ZapA is a bacterial cell division protein, and this Vibrio version was the target for a 118-residue nanobody. The site was mostly helical, mixing charged side chains with hydrophobic ones and taking in a short loop. All structures and binding outcomes here were computed, not measured in experiments.

The ZapA sequence: MEVEILGKLTRVNCPSGQEEALQAAADELNQRLNKMTERTKVNNIEQLLIIAALNACYEVNDLQKEAQRNTQLIERLESLTKSLDLALPSKQQPITK

The starting nanobody: EVQLQASGGGLVQPGGSLRLSCAASGITVSRYDMSWYRQAPGKQREVVATIFVAGTINYQDSVEGRFTISRDMAKNTVYLQMNSLKPEDTAVYFCNAWNLRTGKEDYWGQGTQVTVSS

A model of the two together, with the target as the first chain:
């Protein structure tokens, strides 16, 4: 599969069924590189790629921290739900005299 | 609300120094790509220096070696230390916060005037 990065065609081995995802990633990378070139005076392709890669890695770390907070909230909600089930009356009073 | 407040401009002789400050509120400076721009009379606004989220720095060729951009996380402030100032550095300087990922977050401060004159 070929993708275009800053006008340069690059052949990339793509697992079956992942062609759309790979193209979307290439499009995103191009968008970031074009914005960087437009907004800054960075014109060395290697430098552009290094900066973009570092920014993306920071973004991944930030997203991973958010996912961890969400998992903790879900676990707390599940624990609360379990506590409410245990506290709710689940049996009728015995029939007695 | 996001606010970027630029300060530290003034009148200085050639060869002098100034330090610009950009105090941010409503955002955390370490989570944005931060730039200083300048606009001289009759010219288009141009980028002077950028400090990216990861800490990588880029300078316009004409200021490299003379200007230094930095961040103070405790004060949520970005600085531009300007040394060996020249008359061609005369401009209004603007602080900018932008996000490379979204392209939608593009915040600008009010400018601070720098005048280099004998």
């Amino acid at each position: 599969m070929e993708v275009e990065i800053l006008g340069k065609l690059t052949r990339v081995n793509c697992p079956s069924g992942q062609e759309e995802a790979l193209q979307a990633a290439a499009d995103e990378l191009n968008q970031r590189l074009n914005k960087m070139t437009e907004r800054t005076k960075v014109n060395n392709i290697e430098q552009l790629l290094i900066i973009a890669a570092l920014n993306a890695c920071y973004e991944v770390n930030d997203l991973q921290k958010e996912a961890q907070r969400n998992t903790q909230l879900i676990e707390r909600l599940e624990s609360l739900t379990k506590s409410l089930d245990l506290a709710l009356p689940s049996k009728q009073q015995p029939i007695t005299k | 609300e996001v606010q970027l407040q630029a300060s530290g401009g003034g009148l200085v002789q050639p060869g002098g120094s100034l330090r610009l400050s950009c105090a941010a509120s409503g955002i955390t400076v370490s989570r944005y790509d931060m730039s200083w721009y300048r606009q001289a009379p009759g010219k288009q606004r141009e980028v002077v220096a950028t400090i990216f989220v990861a800490g990588t720095i880029n300078y316009q060729d004409s200021v490299e070696g003379r200007f230094t951009i930095s961040r103070d996380m405790a004060k949520n402030t970005v600085y531009l230390q300007m040394n060996s100032l020249k008359p061609e550095d005369t401009a209004v300087y603007f602080c900018n916060a932008w996000n490379l990922r979204t392209g939608k977050e593009d915040y600008w401060g009010q400018g601070t005037q720098v005048t280099v004159s004998s």

Residues are numbered sequentially along each chain, without an antibody numbering scheme. Mutations are always in the nanobody, and each variant was compared with the baseline, the best design up to that point.

## Variant 1: positions 52 and 101

Phe52Leu + Arg101Gly changed two binding loops. In CDR2, Phe52 had rested on ZapA's Met36, Thr40 and Ile51; in CDR3, Arg101 had formed a salt bridge with its Glu59. The variant was a far poorer predicted binder, with no reliable docking. Losing the ring, the charge or both may explain it.

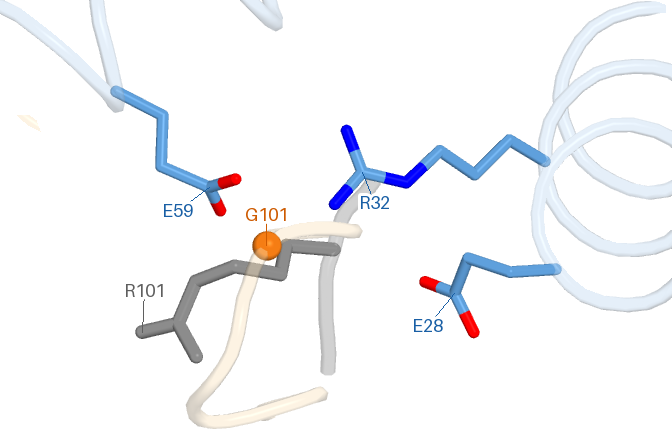
Arg101Gly near ZapA's Glu28, Arg32 and Glu59, with the old side chain gray, the new one orange and target residues blue. Each close-up shows one of several predicted models, with close polar atoms joined by dashes; the description keeps to bonds found in a majority of the models.

## Variant 2: positions 58, 100 and 103

Asn58Phe + Leu100Tyr + Gly103Glu replaced residues touching, respectively, ZapA's Val42, its Arg32, Met36 and Asn55, and (faintly) its Lys35. Predicted binding was about unchanged, so the baseline stayed. Tyr100 hydrogen-bonded to ZapA's Glu28 and Arg32, and Glu103 paired with its Lys35. Losing Asp33's hydrogen bond to the target's Asn55 may have offset these gains.

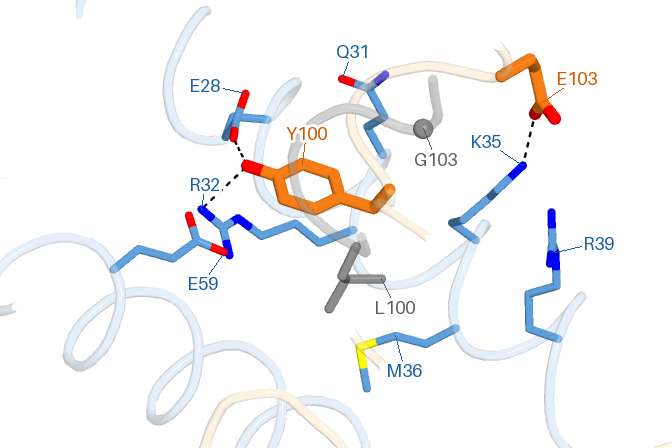
Leu100Tyr + Gly103Glu near ZapA's Glu28, Arg32 and Lys35.

## Variant 3: positions 56 and 58

Thr56Glu + Asn58Leu altered CDR2, where Thr56 had grazed ZapA's Ile51 and Leu54 and Asn58 had met its Val42. This better predicted binder became the baseline. Glu56 lay against Ile51 and Leu54 and hydrogen-bonded to the target's Asn55, while Leu58 added its Thr40, Gln47 and Ile51. Broader coverage probably helped.

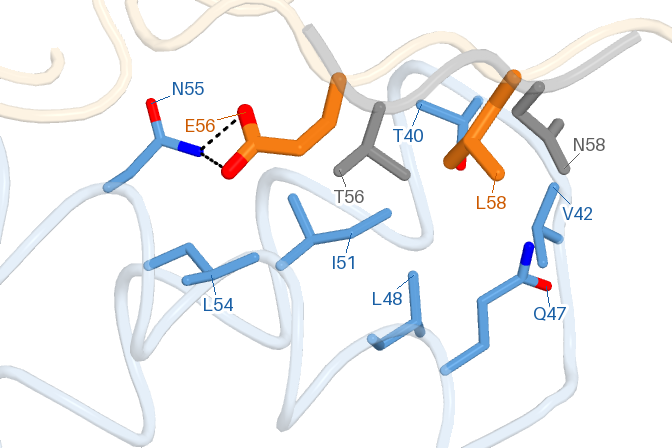
Thr56Glu + Asn58Leu near ZapA's Val42, Ile51, Leu54 and Asn55.

## Variant 4: positions 52, 58 and 100

Phe52His + Leu58Tyr + Leu100Asp replaced hydrophobic residues that together covered ZapA's Met36, Val42 and Ile51. The result was a much poorer predicted binder with no dependable pose. More polar groups may have suited this greasy surface badly.

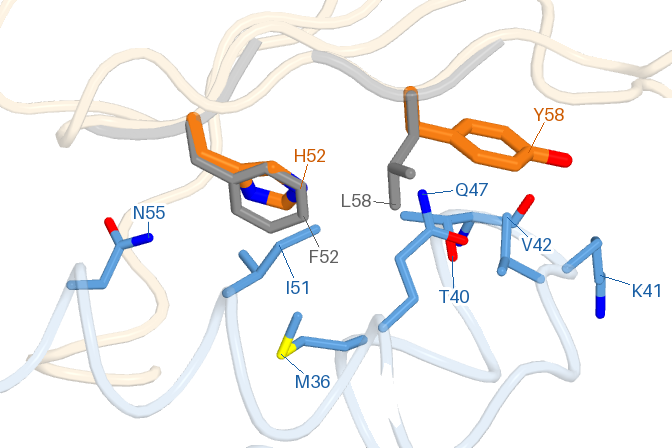
Leu58Tyr + Phe52His, laid onto the earlier pose, near ZapA's Met36, Val42 and Ile51.

## Variant 5: positions 50, 58 and 101

Thr50Asn + Leu58Tyr + Arg101Val changed residues contacting ZapA's Thr40, Val42 and Glu59, respectively. It was a far poorer predicted binder and could not be placed confidently. Valine cannot form a salt bridge, but any of the three could have been responsible.

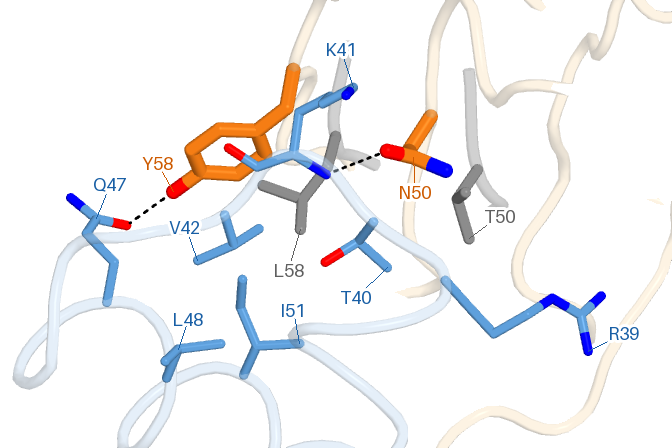
Leu58Tyr + Thr50Asn near ZapA's Thr40, Val42 and Ile51.

## Variant 6: positions 53 and 56

Val53Ala + Glu56Val shortened two side chains, the first touching ZapA's Tyr58 and the second its Ile51, Leu54 and Asn55. A poorer predicted binder resulted. Ala53 still met Tyr58, but Val56 kept only Ile51, suggesting that glutamate's reach or polar tip had been useful.

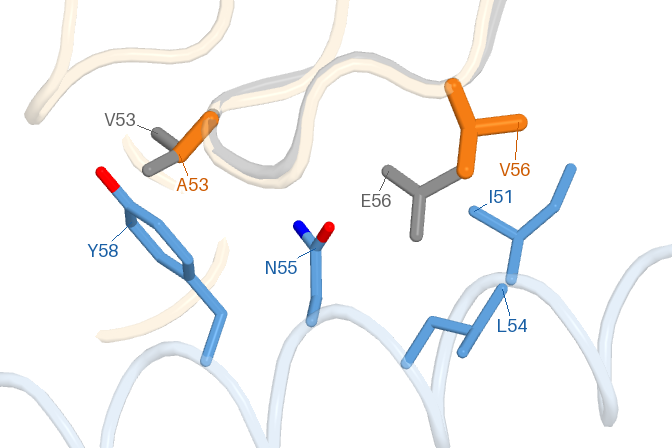
Glu56Val + Val53Ala near ZapA's Ile51, Asn55 and Tyr58.

## Variant 7: positions 52 and 103

Phe52Tyr + Gly103Glu modified the ring over ZapA's Met36, Thr40 and Ile51 and the glycine beside its Lys35. This was a poorer predicted binder. Glu103 gained a salt bridge to Lys35, but Tyr52 and Thr50 both lost the target's Thr40. The added hydroxyl may have disturbed a close fit.

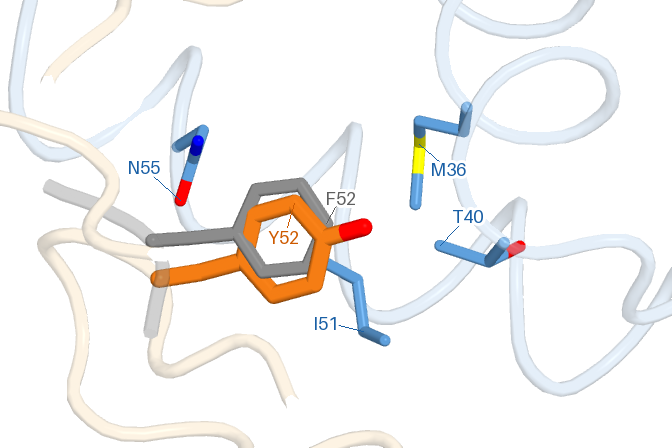
Phe52Tyr near ZapA's Met36, Thr40 and Ile51.

## Variant 8: positions 50, 100 and 101

Thr50Tyr + Leu100Trp + Arg101Lys replaced residues against ZapA's Thr40, Met36 and Glu59, respectively. No credible complex emerged for this far poorer predicted binder. Lysine preserved the charge, so crowding by the new rings or the loss of arginine's shape may have mattered.

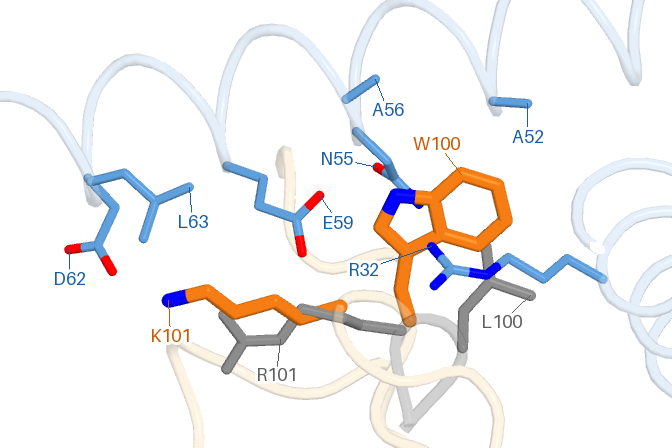
Leu100Trp + Arg101Lys near ZapA's Arg32, Asn55 and Glu59.

## Variant 9: positions 54 and 56

Ala54Val + Glu56Ile changed two residues that had each hydrogen-bonded to ZapA's Asn55, the alanine through its backbone. The pair made a poorer predicted binder. Val54 added contact with the target's Leu54 and Ile56 touched only its Ile51. Both hydrogen bonds disappeared, a plausible cost.

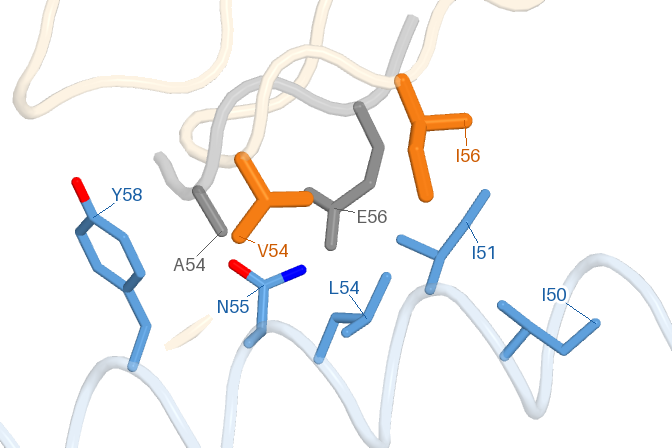
Ala54Val + Glu56Ile near ZapA's Ile51, Leu54 and Asn55.

## Variant 10: positions 53 and 58

Val53Ser + Leu58Asn put polar groups where valine had met ZapA's Tyr58 and leucine had spanned its Thr40, Val42, Gln47 and Ile51. It too was a poorer predicted binder. Ser53 hydrogen-bonded to the target's Asn55, while Asn58 retained only Val42. Serine may have covered the tyrosine ring less well.

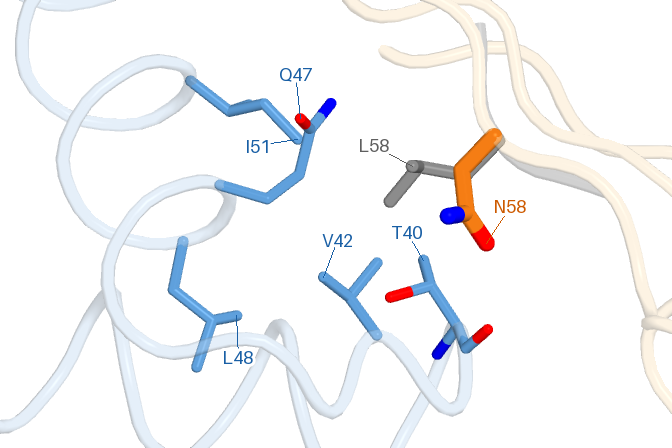
Leu58Asn near ZapA's Thr40, Val42, Gln47 and Ile51.

## Variant 11: positions 58 and 102

Leu58Asn + Thr102Ser swapped the same leucine and a threonine with no consistent target contact. The variant was a better predicted binder and took over as baseline. Ser102 hydrogen-bonded to ZapA's Glu28 through both backbone and side chain, and Asn58 now bonded to the backbone of its Lys41. These new anchors probably helped, and asparagine's value evidently depended on context.

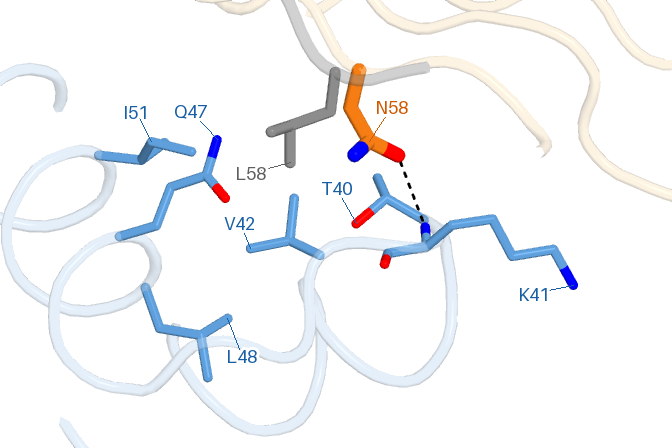
Leu58Asn near ZapA's Thr40, Lys41 and Val42.

## Variant 12: positions 53 and 100

Val53Ser + Leu100Met replaced a valine on ZapA's Asn55 and Tyr58 and a leucine on its Arg32, Met36 and Asn55. This gave a far poorer predicted binder. Ser53 had no stable contact, Met100 lost Arg32, and the bond to the target's Lys41 vanished, suggesting that CDR2 had loosened.

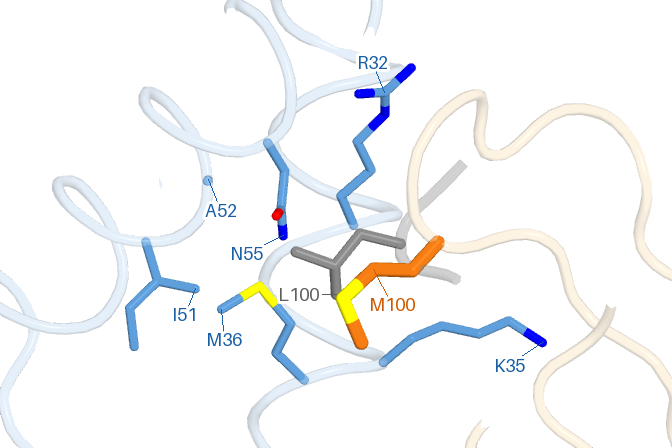
Leu100Met near ZapA's Arg32, Met36 and Asn55.

## Variant 13: positions 100 and 104

Leu100Met + Lys104Leu combined that leucine swap with one at a lysine lacking steady contact. The design was a much poorer predicted binder. Its pose shifted, moving Met100 onto ZapA's Glu28, Gln31 and Arg32, with Leu104 just brushing Gln31. Framework Val47 left the target's Thr40 and Lys41, so the new seating probably fit less well.

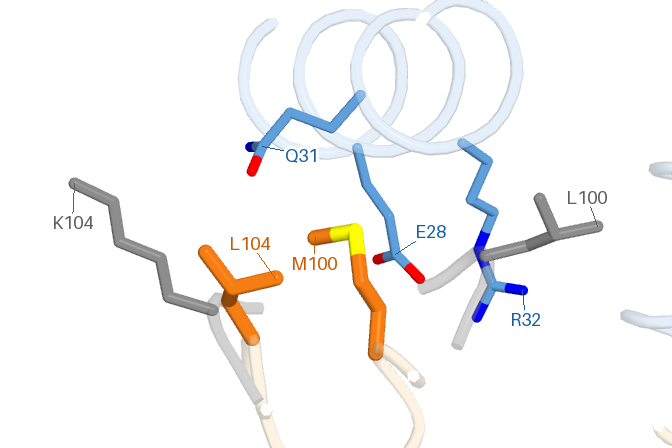
Leu100Met + Lys104Leu near ZapA's Glu28, Gln31 and Arg32, with the old binder laid onto the new pose.

## Variant 14: positions 31, 100 and 102

Arg31Met + Leu100Thr + Ser102Leu changed CDR1's salt bridge to ZapA's Asp62, the leucine on its Met36 and the serine bonded to its Glu28. A far poorer predicted binder followed. Met31 merely touched Asp62, Thr100 lost Met36 and Asn55, and Leu102 skimmed Glu28. All three losses could have contributed.

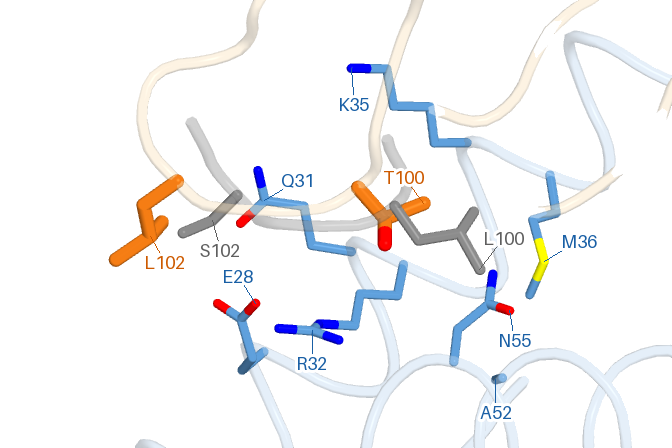
Leu100Thr + Ser102Leu near ZapA's Glu28, Arg32 and Met36.

## Variant 15: positions 33 and 102

Asp33Leu + Ser102Thr replaced the hydrogen-bonding partners of ZapA's Asn55 and Glu28. This was a far poorer predicted binder. Neither new residue kept those bonds. Threonine had not engaged Glu28 earlier either, so its extra methyl may hinder the required geometry.

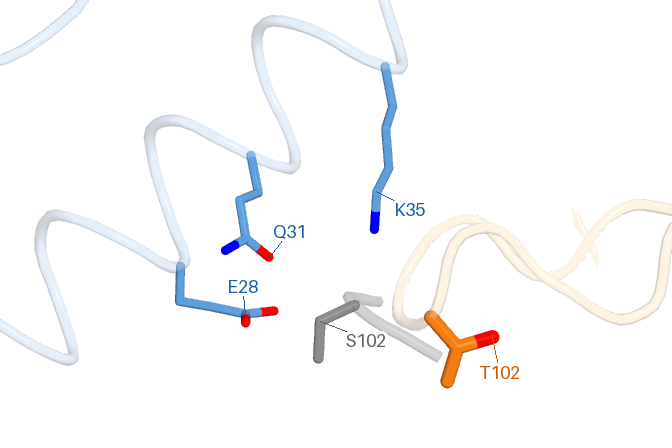
Ser102Thr near ZapA's Glu28, Gln31 and Lys35.

## Variant 16: positions 96, 100 and 104

Asn96Phe + Leu100Met + Lys104Leu revisited variant 13's pair and also replaced an asparagine hydrogen-bonded to ZapA's Arg39. It proved a better predicted binder and became the baseline. Phe96 lay against Arg39, Met100 kept leucine's contacts and added the target's Ala52, and Leu104 made no steady contact. Only Asn96Phe separated this design from variant 13, so it made the difference in this background. Aromatic rings pair well with arginine, which may have steadied the pose.

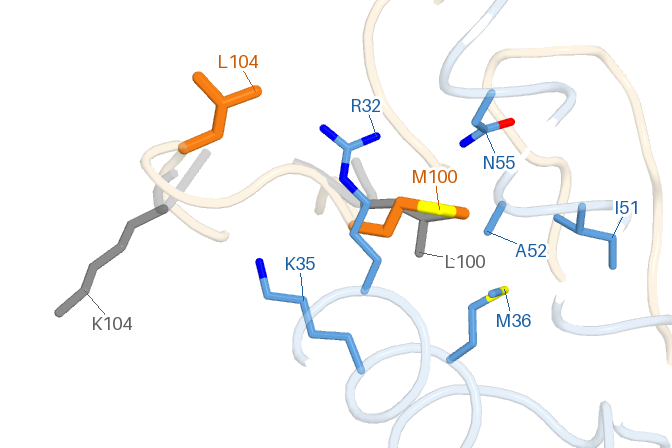
Leu100Met + Lys104Leu near ZapA's Arg32, Met36, Ala52 and Asn55.

## Variant 17: positions 33 and 100

Asp33Phe + Met100Phe put rings in place of two residues meeting ZapA's Asn55. The outcome was a poorer predicted binder. Phe33 touched Asn55 without hydrogen bonding, Phe100 lost the target's Ala52 and Asn55, and Ser102's backbone let go of its Glu28. The bulk may have displaced CDR3.

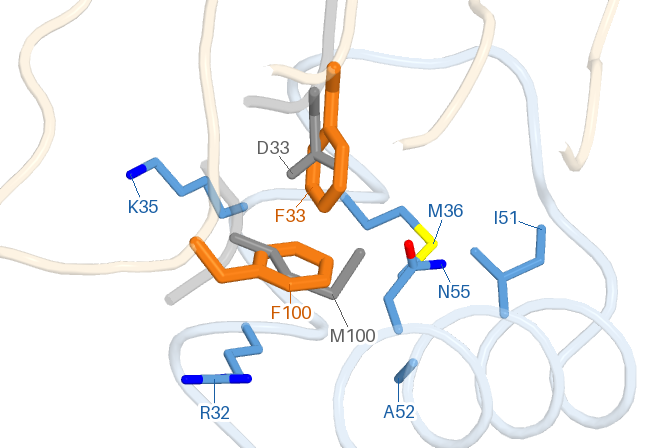
Met100Phe + Asp33Phe near ZapA's Met36, Ala52 and Asn55.

## Variant 18: positions 58 and 99

Asn58Tyr + Asn99Thr changed residues hydrogen-bonded to ZapA's Lys41 and Lys35, respectively. It was a poorer predicted binder, although both bonds survived. Framework Val47 and Gln60 lost contact with Lys41, perhaps because the tyrosine crowded them.

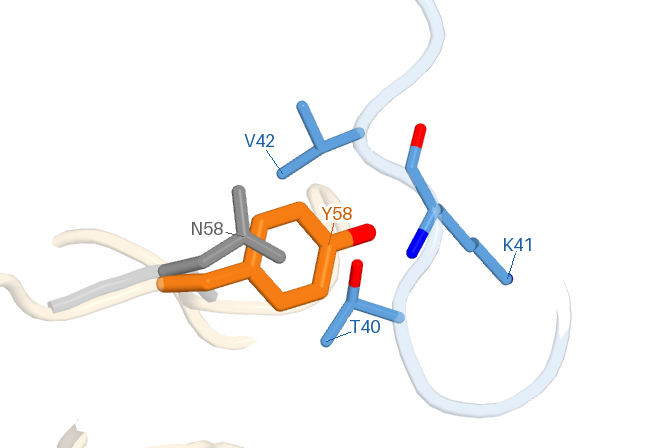
Asn58Tyr near ZapA's Thr40, Lys41 and Val42.

## What ZapA wants from a binder

Variant 16 was the best overall, carrying Thr56Glu + Asn96Phe + Leu100Met + Thr102Ser + Lys104Leu. It was a far better predicted binder than the start, with a moderately confident interface.

Its sequence: EVQLQASGGGLVQPGGSLRLSCAASGITVSRYDMSWYRQAPGKQREVVATIFVAGEINYQDSVEGRFTISRDMAKNTVYLQMNSLKPEDTAVYFCFAWNMRSGLEDYWGQGTQVTVSS

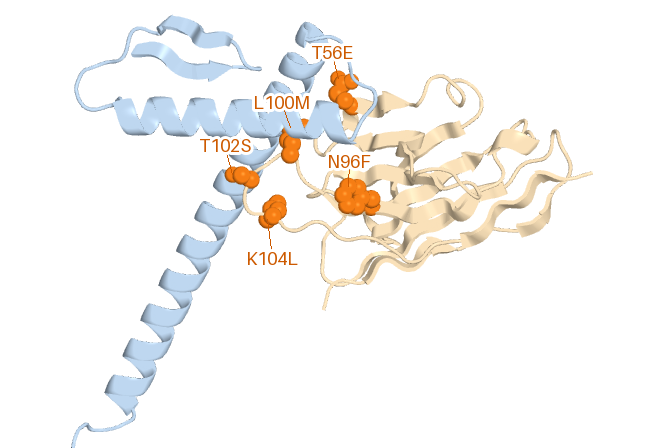
The final complex, with ZapA pale blue, the nanobody pale orange and side chains differing from the start as orange spheres.

The predictions favored a hydrophobic center: Phe52 on ZapA's Met36, Thr40 and Ile51, Val53 on its Tyr58, and long, unbranched Glu56 along its Ile51 and Leu54. The target's Arg39 was met by aromatic Phe96 and Trp98 and acidic Asp106. Flexible Met100 fit beside ZapA's Met36 and Ala52, but featured in an improvement only alongside Phe96.

Around that center, they favored polar partners: Ser102 for ZapA's Glu28, Asp33 for its Asn55, Asn58 for its Lys41 backbone, and Arg31 for its Asp62 and Glu66.

Every variant that replaced Phe52 or Arg101, shrank Val53, made position 33 or 56 hydrophobic, or put tyrosine at 58 was a poorer predicted binder. Mutations always came in groups, so these are cautions about combinations more than verdicts on single residues. Overall, the predictions favored keeping the central packing intact over adding bulk or an extra salt bridge at its expense.